Nanobody design against Immunity protein 51

The starting design is a 112-residue nanobody that rests its three CDR loops and part of its framework against a largely helical patch of Immunity protein 51 from Actinokineospora iranica. All structures and binding effects here are computed predictions, not experimental measurements.

Target sequence: MILNWPVLVFDFDLVPYVVHDQRYLVGIAESPETVDELVAVFDSEGNRFRVEFTGEIPGLIPEGGDAEELRGMVRQAVTRYPKEFTKVLQAAEIDTLPISDLVRLVCARIKV

Starting nanobody: EVQLVESGGGLVQAGGSLRLSCVASGIIFDDKIMAWYRQPPGNERDWVATIIRDTTIYADSVKGRFTVSRDNAKNTLYLQMNSLEPEDTATYYCWDLDSDIWGQGTLVTVSS

In silico complex, binder last:
């Protein structure tokens, strides 16, 4: 499976992060404890990954799962952080876009 | 360089119709995720519609009255606005996901 950057990463509070390459990944996942706080990763094609240390650096390992989980996570993020997201992520878009397009939309609109 | 130029705005009576155009340069229109937004005077930008491939998604406030279409040969996105109401008064912008580029806007004024 080919990894397509950027990737969308969620922590256990459902805060989304846009991660553009391996260097950014190292910056948010510096230890095994930090990696345990990262609960989901979706690449720009909608493929799911998990973060694990492989040796001394974090890596993205392909993971199965229901791609529809992304919609739930994005909806919950908007609900939990309405000031940050309500104007930039629309419910109709979250519910209607194909998963890969939803990942790309979220990455473009939350740019950090 | 990507550029988007909106046009077709003007003054129109309530109940009337208007068609806006967004001409793009520097991109190939095929398969792009594009959107229309509007900014009412003194207010923040509001989402109007998104188009991706064969799917169009509309805000509830415009559903049934507005139609988005595109002409790939002319690199032009259209917004057909029917049954206009004074609440539709705004500067209208087109937006391109991949480049994150906005046009300069075109003003629509709907009088009663």
């Amino acid at each position: 499976m080919i990894l397509n950057w950027p990737v969308l990463v969620f922590d256990f509070d459902l805060v989304p992060y846009v991660v553009h390459d391996q260097r950014y990944l190292v910056g948010i996942a510096e230890s095994p404890e930090t990696v345990d706080e990262l609960v989901a990763v979706f690449d720009s094609e909608g493929n799911r990954f998990r973060v694990e240390f492989t040796g001394e650096i974090p890596g993205l390992i392909p993971e199965g799962g229901d791609a529809e989980e992304l919609r739930g996570m994005v909806r919950q993020a908007v609900t939990r952080y309405p000031k940050e997201f309500t104007k930039v992520l629309q419910a109709a878009e979250i519910d209607t876009l194909p998963i890969s397009d939803l990942v790309r939309l979220v990455c473009a609109r939350i740019k950090v | 360089e990507v550029q988007l130029v909106e046009s077709g705005g003007g003054l129109v009576q309530a109940g009337g119709s208007l068609r806006l155009s967004c001409v793009a340069s520097g991109i190939i229109f095929d398969d792009k995720i594009m959107a229309w937004y509007r900014q009412p005077p003194g207010n923040e930008r509001d989402w109007v519609a998104t188009i991706i491939r064969d799917t169009t998604i509309y805000a509830d406030s415009v559903k049934g009255r507005f139609t988005v279409s595109r002409d790939n040969a002319k690199n032009t996105l259209y917004l057909q606005m029917n049954s206009l109401e004074p609440e539709d008064t705004a500067t209208y912008y087109c937006w391109d996901l991949d480049s994150d580029i906005w046009g300069q806007g075109t003003l629509v004024t709907v009088s009663s």

Numbering is sequential along each chain and follows no antibody scheme. In the binder's CDR2, I52 and I57 meet target L97, while R53 forms a salt bridge with target D101. CDR3 lies against target R104, L105, A108 and R109, and framework W47 covers target Q90, A92 and E93. This design is the first current lead.

What does D100N do in the binder's CDR3? It is predicted to be tolerated, without gain, so the current lead stays. The aspartate's salt bridge with target K111 is lost, and asparagine only grazes target A108, suggesting that this charge pair contributes little.

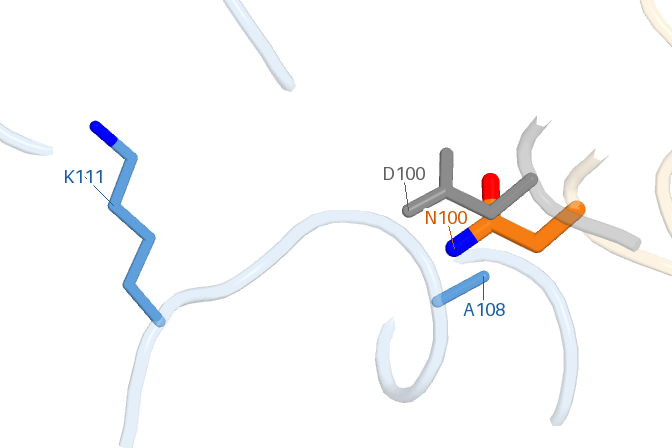
D100N beside target A108 and K111, with the old side chain gray, the new one orange and target residues blue. Each close-up shows one of several predicted models, with close polar atoms joined by dashes; some don't hold up in repeat predictions, and the text doesn't count them.

How does I57K fare in CDR2? This mutant ranks far lower. Isoleucine rests against target A92, E93, T96 and L97, whereas the lysine mutant has no reliable pose. Despite the nearby glutamate, a long, charged side chain probably suits this partly nonpolar patch poorly.

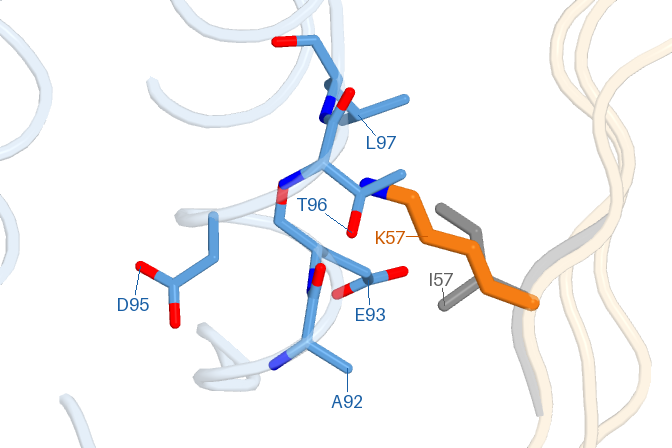
I57K laid onto the earlier pose, with target A92, E93, T96 and L97.

What happens with I52F+D98A, in CDR2 and CDR3? Predicted affinity falls sharply, and the mutant cannot be placed with confidence. In the current lead, I52 touches target L97 and D101, and D98 pairs with target R104. The bulky ring, the missing charge or both could be responsible.

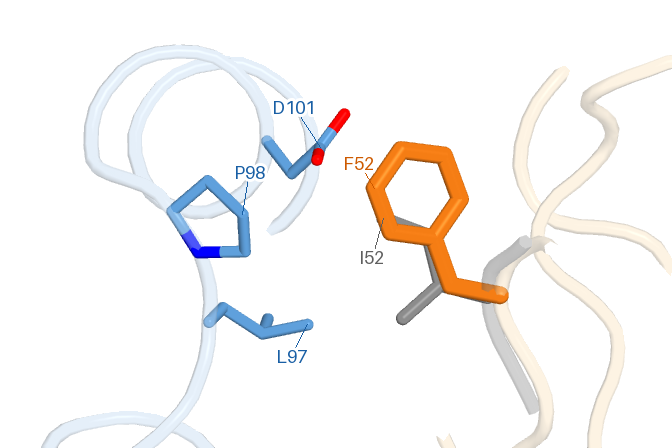
I52F laid onto the earlier pose, with target L97, P98 and D101.

How about I33K+W95Y, in CDR1 and CDR3? The pair is predicted to be severely damaging. Binder I33 contacts target D101, and W95 lies against target L105 and R109, but the mutant's placement is uncertain. Lysine adds positive charge near an arginine-bearing helix, and tyrosine offers less surface than tryptophan; their effects cannot be separated.

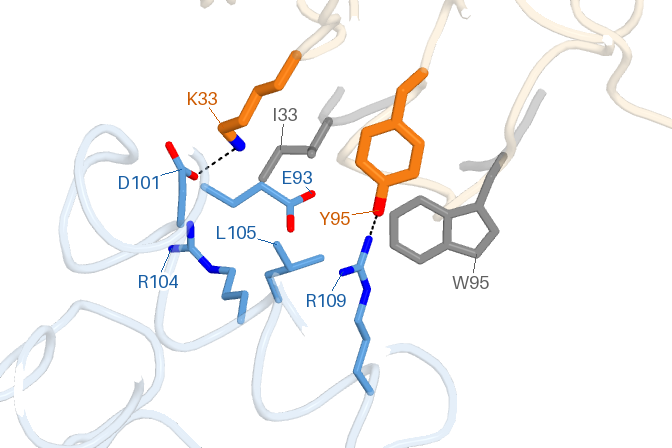
I33K+W95Y with target D101, R104, L105 and R109.

What comes of I52R+I57L, both in CDR2? The mutant is a much poorer predicted binder, with no dependable pose. Both isoleucines ordinarily meet target L97, so adding charge at one position and changing the branching at the other may disrupt a shared hydrophobic contact.

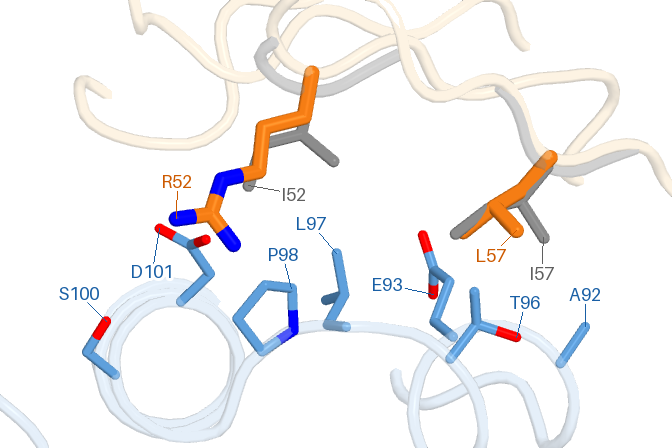
I52R+I57L laid onto the earlier pose, with target A92, E93, L97 and D101.

What is the effect of I33V in CDR1? It is expected to enhance affinity, and this mutant becomes the current lead. The pose shifts, with valine meeting target R104 where isoleucine met D101. Binder I52 gains target L105, and R53 gains a salt bridge to target E45 and a hydrogen bond to S100. Meanwhile, binder I57 loses target T96, and binder D100 loses its bridge to K111. The benefit may come from this overall reseating.

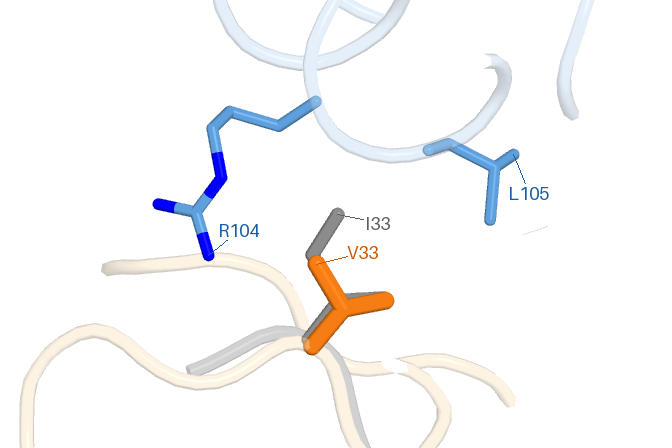
I33V with target R104 and L105, the old binder laid onto the new pose.

Where does T55I, in CDR2, rank? Far lower than the current lead. Threonine touches target L97 and hydrogen-bonds to target D101, while the mutant finds no convincing pose. Isoleucine has no hydroxyl, and loss of that bond is a likely cause.

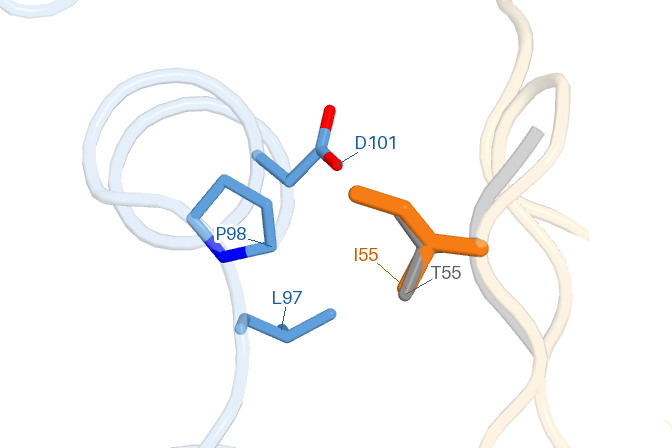
T55I laid onto the earlier pose, with target L97, P98 and D101.

What does D98W do in CDR3? It is expected to reduce affinity greatly. Tryptophan cannot keep the aspartate's salt bridge to target R104, and no trustworthy pose emerges. The charge pair probably matters, though the large ring could also be hard to accommodate.

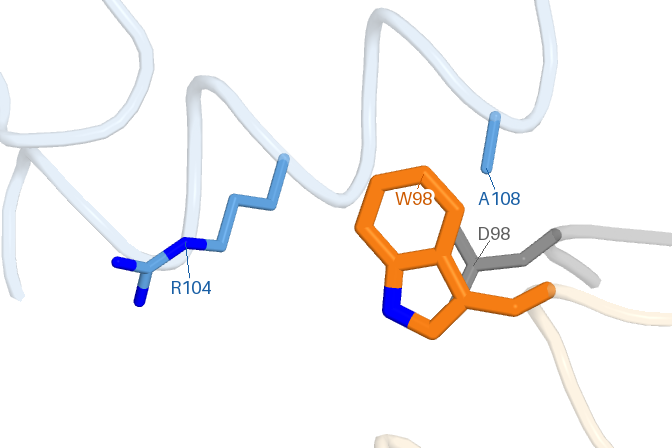
D98W with target R104 and A108.

How does T55S+I57V fare in CDR2? It ranks higher, and both replacements join I33V in the current lead. Serine gives up contact with target L97 but keeps the hydrogen bond to D101. Valine still meets target A92, E93 and L97, and binder W47 gains contact with A92. Smaller side chains of the same chemistry may allow a closer fit, but neither replacement can be credited alone.

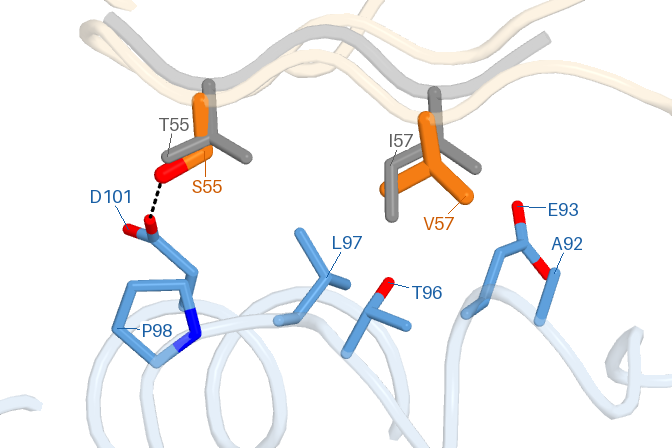
T55S+I57V with target A92, E93, L97 and D101.

What happens with R53V in CDR2? Predicted affinity falls steeply. Arginine forms salt bridges with target E45 and D101, whereas valine makes no lasting contact. Those attractions appear to outweigh any repulsion between the arginine and nearby target R104.

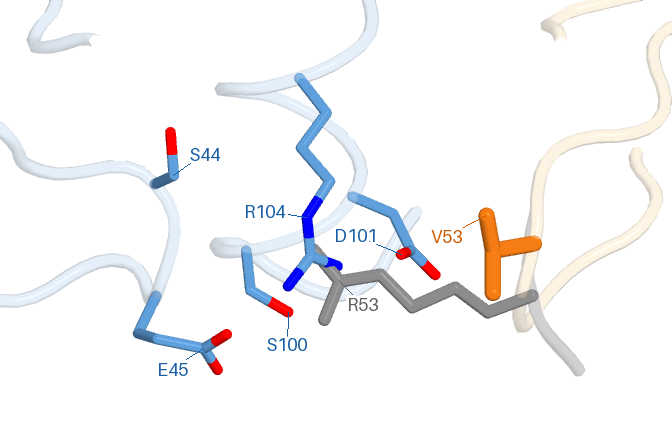
R53V with target E45, S100, D101 and R104.

How about V57T in the same loop? This is a far poorer predicted binder. Valine lies against target A92, E93 and L97. Threonine keeps the latter two contacts and hydrogen-bonds to target T96 and the A92 backbone, while binder L97 gains target A108. These contacts do not explain the drop, although stripping water from a hydroxyl may cost more than the new bonds repay.

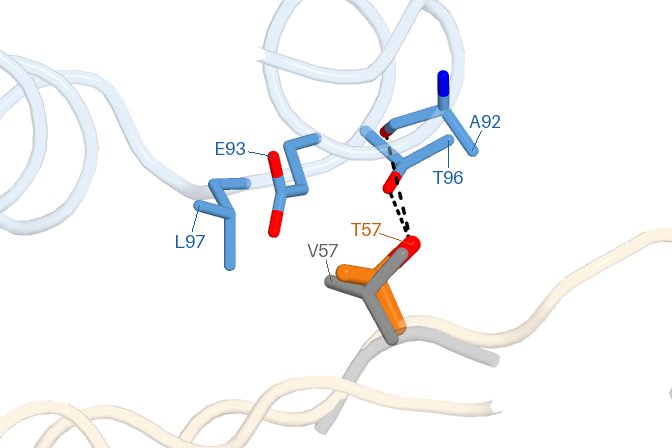
V57T with target A92, E93, T96 and L97.

What is the effect of L97M in the binder's CDR3? Predicted affinity holds about level, and the replacement is not kept. Leucine now touches target R109, and methionine reaches target L105 as well. Its greater flexibility may offset the added contact.

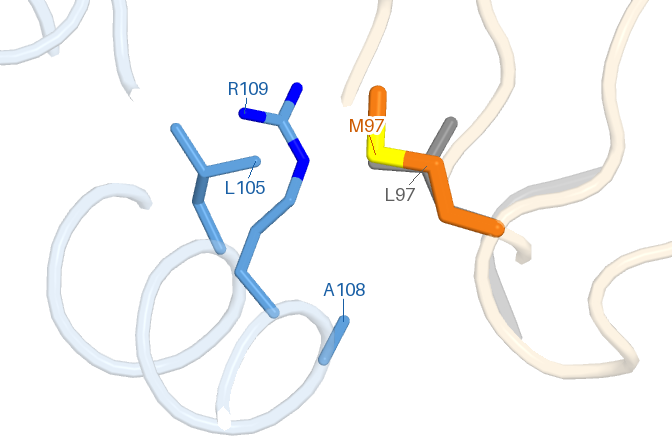
Binder L97M with target L105, A108 and R109.

What comes of S55G in CDR2? It is predicted to be highly damaging. Glycine removes the hydroxyl that bonds to target D101, and the pose becomes uncertain. Together with T55I, this points to a need for the hydroxyl, though glycine may also loosen the loop.

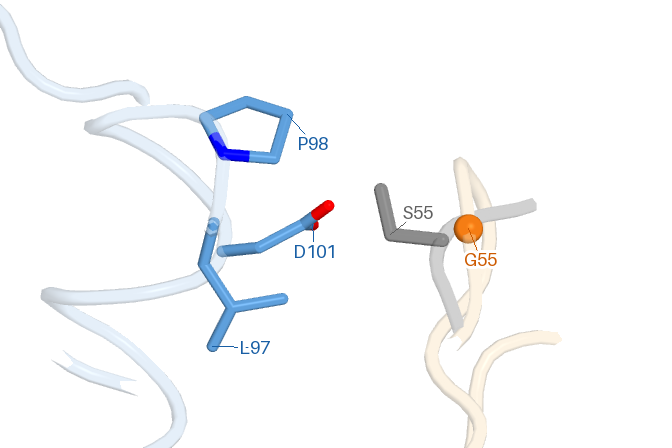
S55G laid onto the earlier pose, with target L97, P98 and D101.

How does L97I fare in the binder's CDR3? It is predicted to be advantageous and is carried into the current lead. Isoleucine keeps leucine's contact with target R109 and adds A108, while framework Y37 gains target K87. Branching nearer the backbone may fit this end of the helix better.

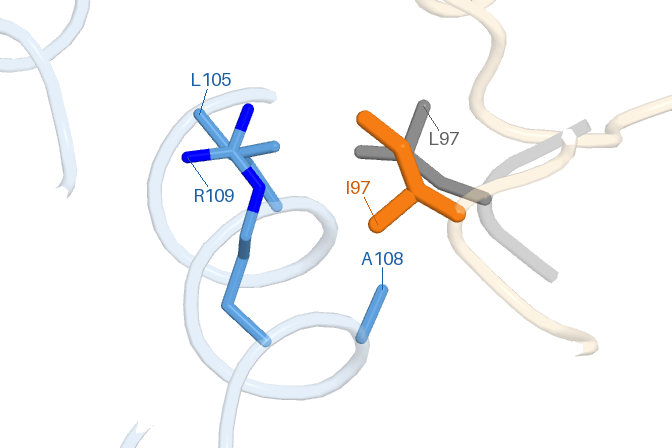
Binder L97I with target L105, A108 and R109.

What does V33I, restoring the original CDR1 residue, do? It ranks about the same, so valine stays. Isoleucine keeps target R104 and adds L105, but binder I52 loses L105 and binder R53 loses its bond to target S100. These changes may cancel, and valine's earlier advantage seems to depend on the surrounding residues.

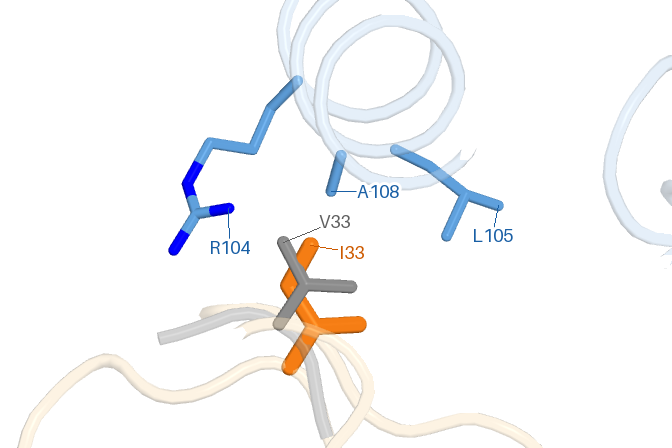
V33I with target R104, L105 and A108.

What happens with V33I+I97P, in CDR1 and CDR3? The mutant ranks lower and is set aside. Binder position 33 trades target R104 for L105, and proline only brushes target R109 where isoleucine met both A108 and R109. Target R104 gains contact with binder R53 but loses its bonds to binder D98 and the D31 backbone; binder Y37 also loses target K87. Since V33I alone is neutral, proline is the likely cause, perhaps by distorting CDR3.

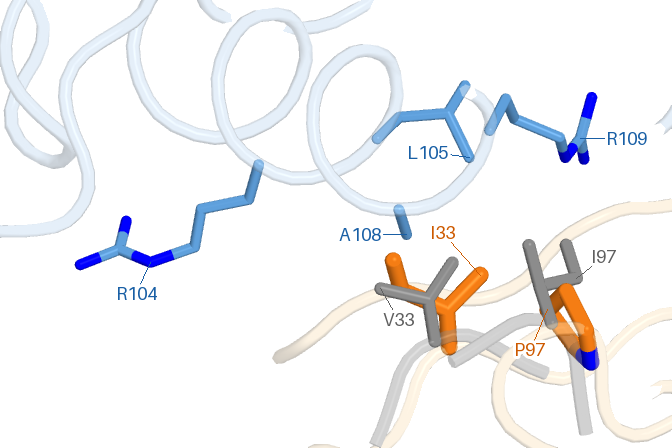
V33I+I97P with target R104, L105, A108 and R109.

The best design overall carries I33V+T55S+I57V+L97I. It ranks far higher than the start, and its interface is predicted with confidence.

Final nanobody: EVQLVESGGGLVQAGGSLRLSCVASGIIFDDKVMAWYRQPPGNERDWVATIIRDSTVYADSVKGRFTVSRDNAKNTLYLQMNSLEPEDTATYYCWDIDSDIWGQGTLVTVSS

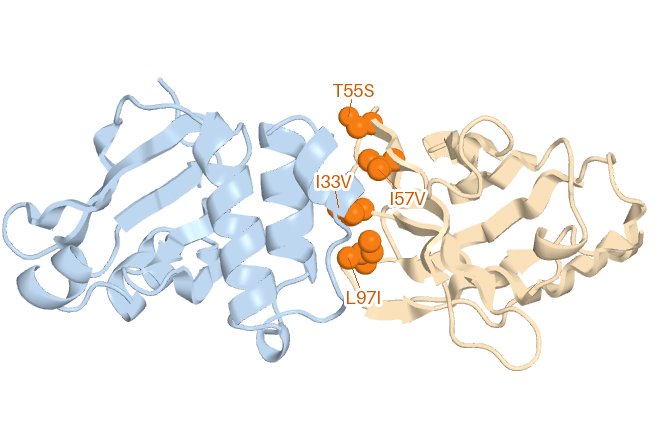
The whole final complex, with the target pale blue, the binder pale orange and side chains that differ from the start as orange spheres.

What does this target want from a binder? The predictions favor a CDR2 that meets target D101 with arginine at binder position 53 and a small hydroxyl side chain at 55. Beside them, compact hydrophobic residues, I52 and V57, cover target L97, while binder W47 and T50 engage target E93.

Along the neighboring helix, the predictions favor binder W95 and I97 against target R109, an aspartate at 98 paired with target R104, and valine or isoleucine at 33. The charge at binder position 100 appears dispensable. They disfavor charged or polar residues at 57, even with added hydrogen bonds, as well as loss of the hydroxyl at 55, loss of charge at 53 or 98, and probably proline at 97.